# Mutations in a minibinder against Sulfuricurvum thioredoxin

The target is thioredoxin from Sulfuricurvum.

Target sequence: MKKIIFTLLVLTFSLFGADIKWEKDIVSAVDRAAKEKKPLMVLVTKNGCRWCEVLKEKTLKTPKVVSIVNHDFVAYEGVVDEGTVPPSLMTQGTPATWFIKGKSPMFEPIMGAVESEDFLKALDIVKQEYKKSATQK

Starting binder: DFLELARRRFREFERVEENPTREALRELRDFIEEARDYIENNEPSDEEIEYFFRFQLLYIIYKYHLRNQ

Structure prediction before any mutation:
Amino acid sequence: MKKIIFTLLVLTFSLFGADIKWEKDIVSAVDRAAKEKKPLMVLVTKNGCRWCEVLKEKTLKTPKVVSIVNHDFVAYEGVVDEGTVPPSLMTQGTPATWFIKGKSPMFEPIMGAVESEDFLKALDIVKQEYKKSATQK
Amino acid sequence: DFLELARRRFREFERVEENPTREALRELRDFIEEARDYIENNEPSDEEIEYFFRFQLLYIIYKYHLRNQ
């Protein structure tokens, strides 16, 4: 009885916060972000990109990062090699991280990778700026 | 050594994070372009890439504080 309850709790917890919920396409990502009044995070990567791998497999796998992105953002990944990067968001290098309000970038893209503590600071600033713009308009 | 320069410049820019001037914003932008040029023309270390990200984040923070003035 204890083992069954513990197993069910582990499965339920894993389903709610294990990985970032990447949107399947940019159109649905923009629409959902607008509907839910959340900033859209767009990650631009390519195959064979060392820093993309560090960002995606370490920083973006951090439980607190996953929780905040899944709860407070909508997330989309465009991959250069797959042709899924929106043309207006294409960057010279990868990884690049865009933050979008509505259909417009809030800032220039942030190039590179960083550990979770600094990435969390970035997410917090974006949430504050997004909220401020929404309340002032 | 670019890494030592980045560490020093980051501390300088970070010191005024809470109340930057428009001049500091311009200086930070200029340094970000210098860092971008270095990144594009060299094989940067992990730590240099992390500082590049952090400078760009600091620029956003500067704009945030100056937008309210």

All structures and binding effects described here are computed predictions, not measurements.

## The binder's third helix

The first variant puts aspartate in place of the binder's Phe52, which rests on target Met111, and methionine in place of Phe53, which covers target Ile110, Gly112, Ala113, Val114 and Phe119. It ranks far lower than the starting design, with no reliable binding mode. Losing aromatic rings and adding a charge probably suits this nonpolar patch poorly, though neither mutation is tested alone.

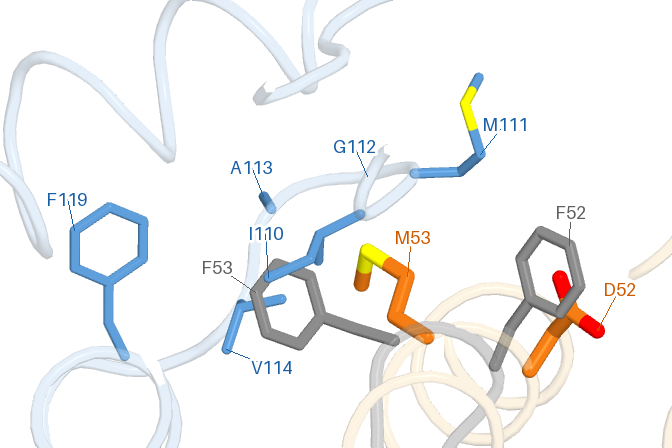
Met53 and Asp52 by target residues 110 to 114 and Phe119, with old side chains gray, new ones orange and target residues blue. Only one of the repeated predictions is pictured each time, with dashes for its possible hydrogen bonds; only those that persist from model to model count as bonds in the text.

Next come histidine in place of Arg36, which grazes target Met111, and valine in place of Phe53, the ring over the same target loop. The pair is predicted to be damaging, and the binder's placement becomes uncertain. Valine may be too small to replace the ring.

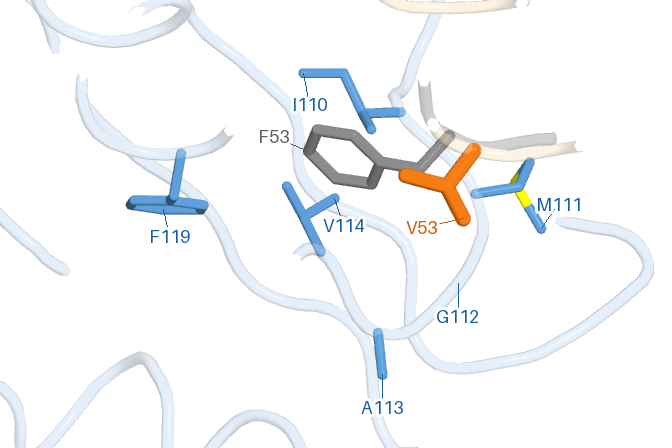
Valine in place of Phe53, by target residues 110 to 114 and Phe119.

Another variant has serine in place of Arg54, glycine in place of Gln56 and lysine in place of Arg67. The arginines form salt bridges with target Asp118 and Glu129 respectively, while Gln56 touches target Ile110 and Met111 and hydrogen-bonds to the latter's backbone. It is inferior by the score and lacks a dependable pose. Serine cannot form a salt bridge, and glycine may loosen the helix.

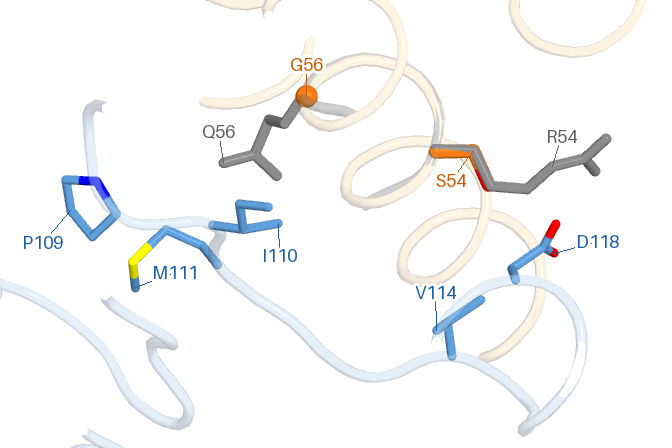
Gly56 and Ser54 on the earlier pose, near target Ile110, Met111 and Asp118.

Leucine in place of Ile49 alters a side chain lying against target Trp51 and Gly112. This ranks far lower, and no trustworthy complex emerges. The contacts do not explain such a large effect from an isomer.

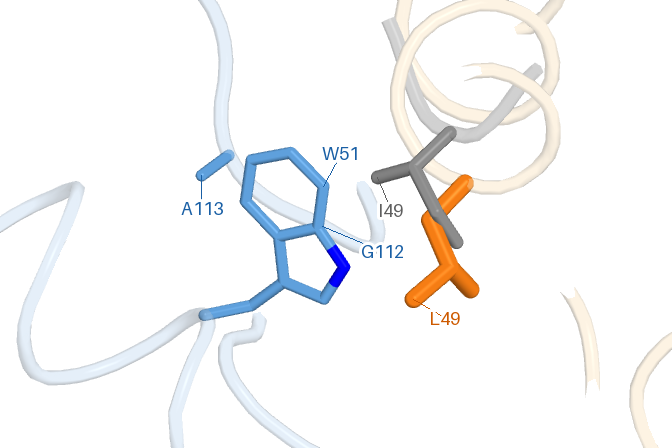
Leucine in place of Ile49, beside target Trp51, Gly112 and Ala113.

Proline in place of Asp46, which pairs with target Arg50 and touches Trp51, comes with glutamate in place of Gln56, the hydrogen-bond partner of target Met111. The prediction is severe damage, with no settled pose. Proline gives up the charge pairing, and glutamate brings a charge to a largely nonpolar spot, so either could contribute.

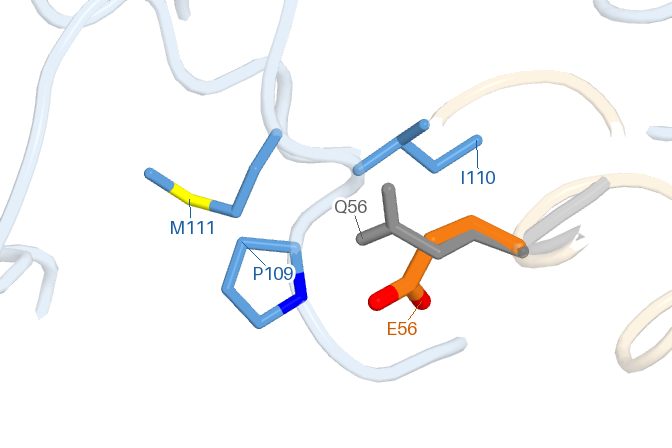
Glu56 on the earlier pose, beside target Pro109, Ile110 and Met111.

The following variant combines proline in place of Ser45, tyrosine in place of Asp46 and aspartate in place of Leu57. Ser45 brushes target Trp51, Asp46 pairs with target Arg50, and Leu57 sits against target Lys121 and Ala122. It is far inferior by the score and cannot be placed reliably. Burying a carboxylate near target Asp118 is one plausible cost.

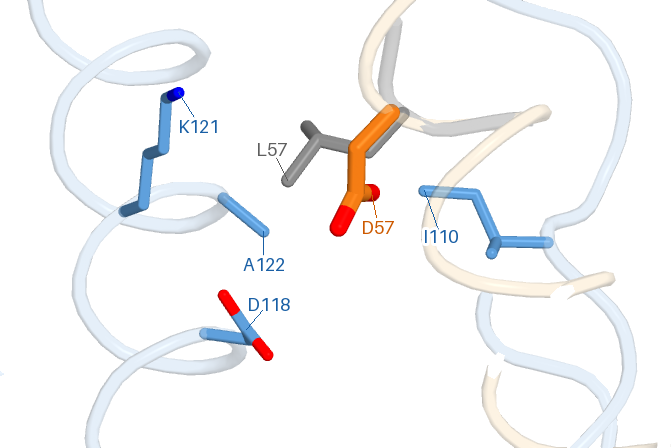
Asp57 on the earlier pose, among target Ile110, Asp118, Lys121 and Ala122.

With isoleucine in place of Arg54 and leucine in place of Gln56, the side chains that bond to target Asp118 and the Met111 backbone both become hydrophobic. The variant ranks much lower, its pose unresolved. Extra nonpolar surface apparently does not repay the loss of those polar groups.

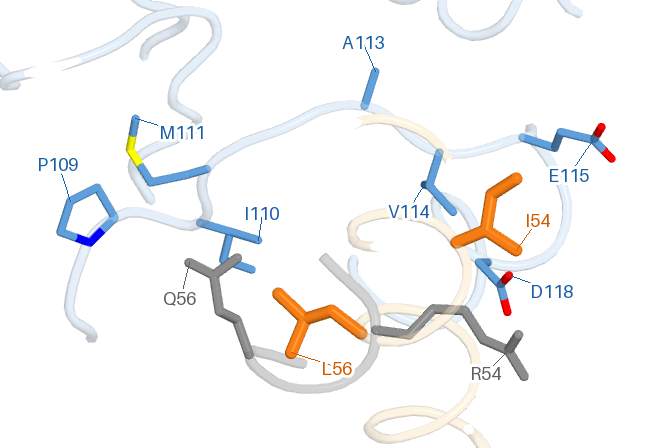
Leu56 and Ile54 on the earlier pose, near target Ile110, Met111 and Asp118.

## The binder's first loop and second helix

Alanine in place of Glu17 removes the carboxylate that pairs with target Lys121. This is predicted to be highly damaging, and no convincing complex forms. As the sole mutation, it suggests that the salt bridge helps hold the binder in position.

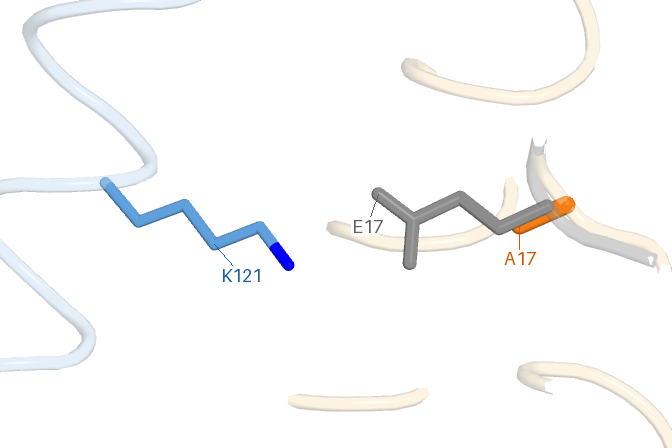
Ala17 on the earlier pose, with target Lys121.

Aspartate in place of Glu18 and leucine in place of Ile39 change residues with no lasting target contact. The variant ranks lower and its placement is doubtful, so the starting design remains the running best. Contacts offer no explanation, though the binder's own fold could be affected.

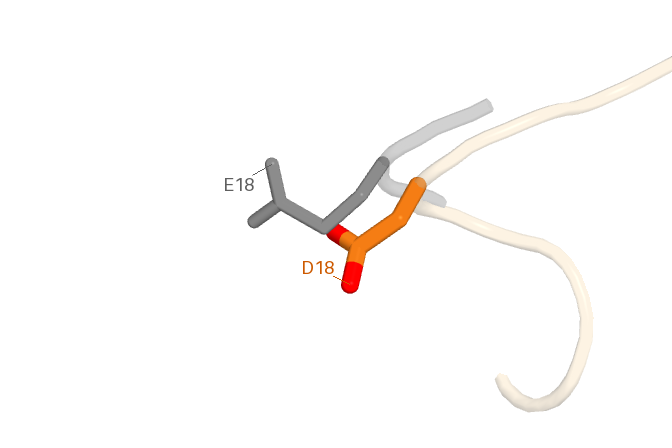
Aspartate in place of Glu18, with no target residue near enough to draw.

## Around target Trp51, Glu108 and Lys121

Now take methionine in place of Ile49, arginine in place of Ile60 and asparagine in place of Arg67. On the target, Ile49 touches Trp51 and Gly112, Ile60 touches Phe107 and Ile110, and Arg67 pairs with Glu129. This variant is far superior by the score and becomes the running best.

Met49 keeps the Trp51 contact, Arg60 pairs with target Glu108 and hydrogen-bonds to the Pro109 backbone, and Asn67 has no steady partner. The pose also shifts: binder Glu50 and Phe53 reach target Trp51, and Leu57 meets target Ile110. Meanwhile Phe52 leaves target Met111, and Phe53 leaves target Ile110 and Val114. The new seating may underlie the gain, but no single mutation can be credited.

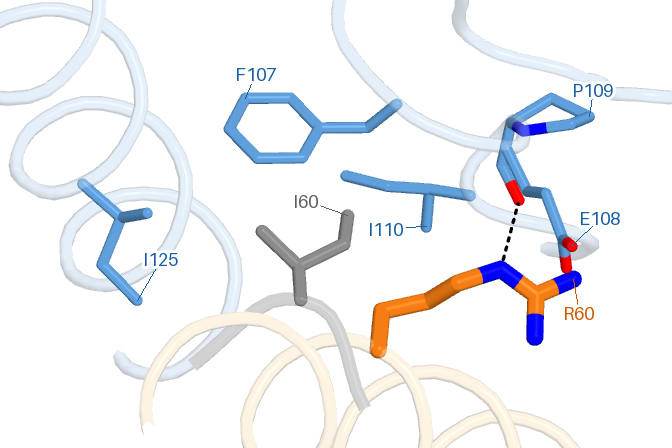
Arginine in place of Ile60, near target Phe107, Glu108, Pro109, Ile110 and Ile125.

On this background, proline in place of Glu17 replaces a residue that both leans on target Lys121 and pairs with its charge. It ranks lower than the running best. Pro17 makes no lasting contact, binder Ile61 loses target Lys121, and binder Lys63 loses its salt bridge to target Glu108. Glu17 may therefore steady the interface beyond its own site.

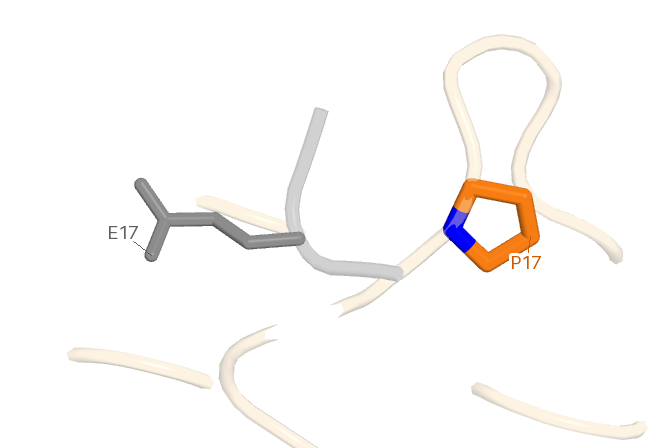
Proline in place of Glu17, with the old binder laid onto the new pose and no target residue near enough to draw.

Arginine in place of binder Glu50 reverses a charge that touches target Trp51 and lies near target Glu115. The mutation is predicted to be advantageous and joins the running best. The arginine keeps the Trp51 contact and forms a salt bridge with Glu115, most likely turning repulsion into attraction.

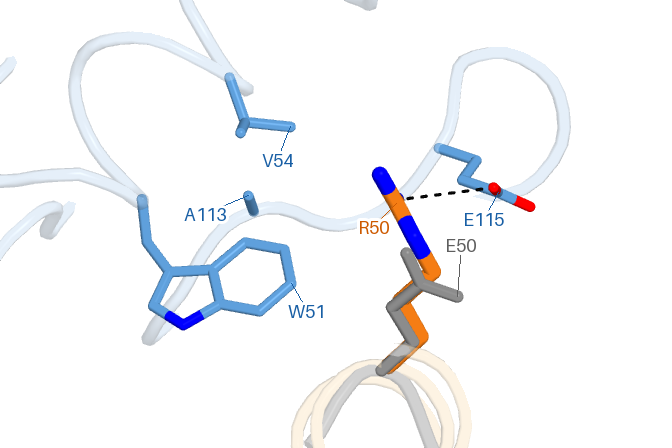
Arginine in place of binder Glu50, with target Trp51, Val54, Ala113 and Glu115.

Aspartate in place of Glu17, the partner of target Lys121, is tried with asparagine in place of Asp46, the partner of target Arg50. The result is inferior by the score. Asp17 keeps the salt bridge without packing against Lys121, which binder Glu14 now also pairs with. Asn46 still touches target Trp51 but offers target Arg50 only a hydrogen bond. Shorter reach or lost charge could be responsible.

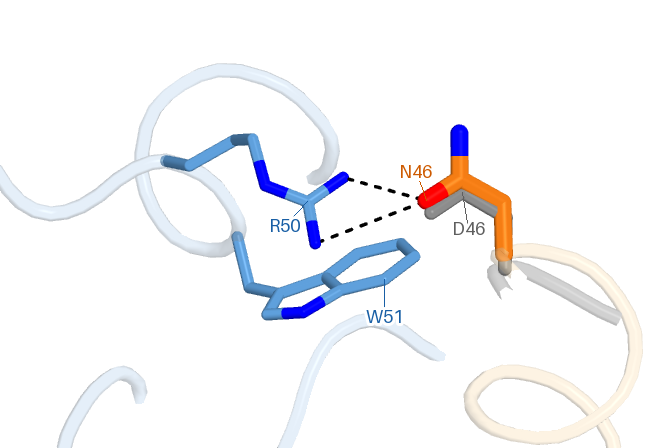
Asparagine in place of Asp46, beside target Arg50 and Trp51.

The next variant has valine in place of Leu3, phenylalanine in place of Glu17 and arginine in place of Phe53. Leu3 has no regular target contact, Glu17 pairs with target Lys121, and Phe53 lies on target Trp51, Gly112 and Ala113. It ranks far lower, without a credible pose. Removing a charge pair while putting a charge on a nonpolar patch is a likely cause.

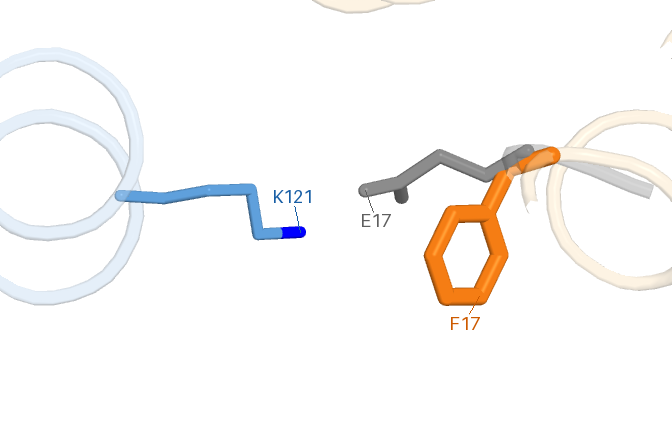
Phe17 on the earlier pose, with target Lys121.

Isoleucine in place of Met49 restores the original residue where methionine touches target Trp51. This is predicted to be tolerated, ranking about level, and the running best keeps methionine. Isoleucine makes the same contact, which suggests that Met49 is not essential to the earlier large gain.

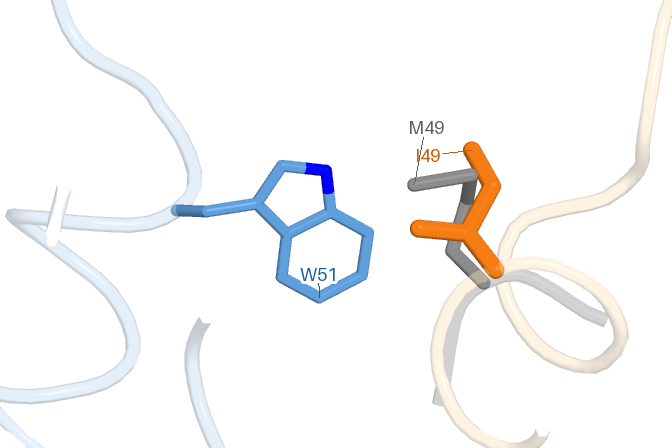
Isoleucine in place of Met49, against target Trp51.

Then come leucine in place of Met49, lysine in place of Arg54 and serine in place of Gln56. The old residues respectively touch target Trp51, pair with target Asp118 and skim target Met111. The combination is predicted to be strongly damaging. Yet Leu49 and Lys54 keep their partners, and only the faint contact at 56 disappears, so the contacts explain little. Both variants containing Leu49 fare very poorly, which casts suspicion on it.

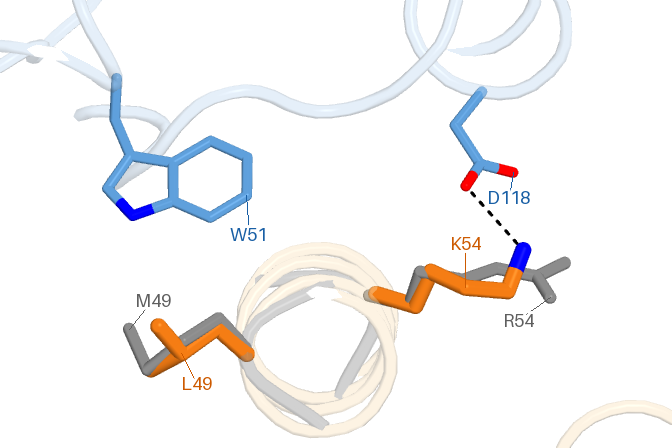
Leu49 and Lys54, with target Trp51 and Asp118.

Isoleucine in place of Arg60 comes with methionine in place of Tyr62. Arg60 lies against target Glu108 and Pro109 and bonds to both, while Tyr62 has no steady target contact. This variant ranks higher and becomes the running best. Ile60 nestles against target Phe107 and Glu108, and Met62 has no lasting partner. Nonpolar packing may outweigh the lost bonds, or Met62 may help the fold; either way, Arg60 appears dispensable.

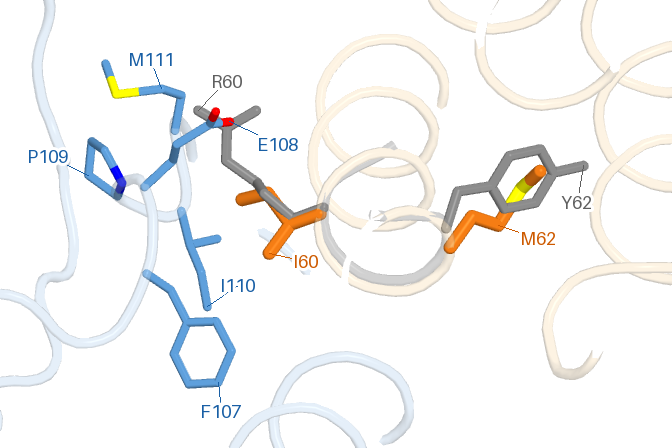
Ile60 and Met62, near target residues Phe107 to Met111.

Arginine in place of Glu17, which pairs with target Lys121, is combined with valine in place of Phe53, which rests on target Trp51, Gly112 and Ala113. It is much inferior by the score. Arg17 sets a positive charge beside Lys121, and Val53 trades Trp51 for target Val114. Binder Phe52 and Gln56 regain contacts around target Met111, but binder Arg50, Arg54 and Leu57 lose target Trp51, Asp118 and Ile110 respectively. Repulsion and the missing ring plausibly unseat the helix.

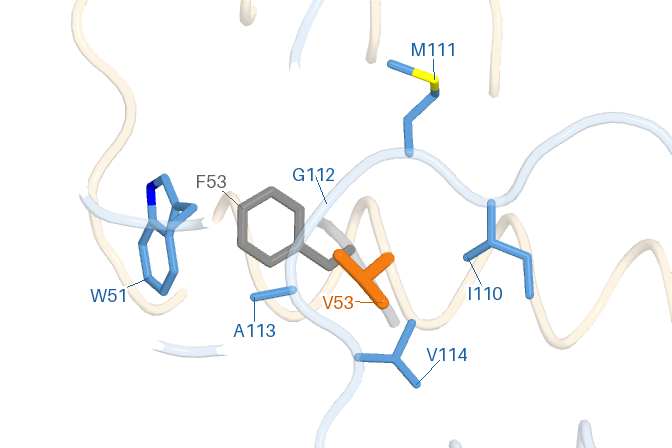
Valine in place of Phe53, with target Trp51 and residues 110 to 114.

## The whole interface

The best design overall carries Met49, Arg50, Met62 and Asn67, with position 60 back to isoleucine. It ranks far higher than the start, and its interface is predicted with confidence.

Final binder: DFLELARRRFREFERVEENPTREALRELRDFIEEARDYIENNEPSDEEMRYFFRFQLLYIIMKYHLNNQ

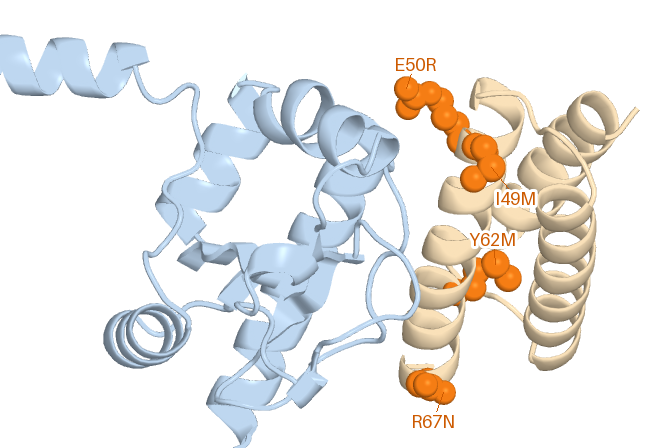
The final complex, with the target pale blue, the binder pale orange and side chains that differ from the start as orange spheres.

The predictions favor a helix with a hydrophobic center: methionine or isoleucine at binder position 49 against target Trp51, Phe53 over target Trp51, Gly112 and Ala113, Leu57 on target Ile110 and Val114, and Ile60 by target Phe107. Binder Ile61 and Tyr64 extend the packing to target Ile125, though neither is tested by mutation.

Around this center, the predictions favor complementary charges. Binder Glu17 and Asp46 meet target Lys121 and Arg50, while binder Arg50, Arg54 and Lys63 meet target Glu115, Asp118 and Glu108. Single mutations support positions 17 and 50 most directly.

They disfavor losing the acid at binder position 17, keeping an acid at 50, and using leucine at 49. Replacing Phe53, Asp46, Arg54 or Gln56, or putting aspartate at 57, also looks risky, although that evidence comes only from combined mutations.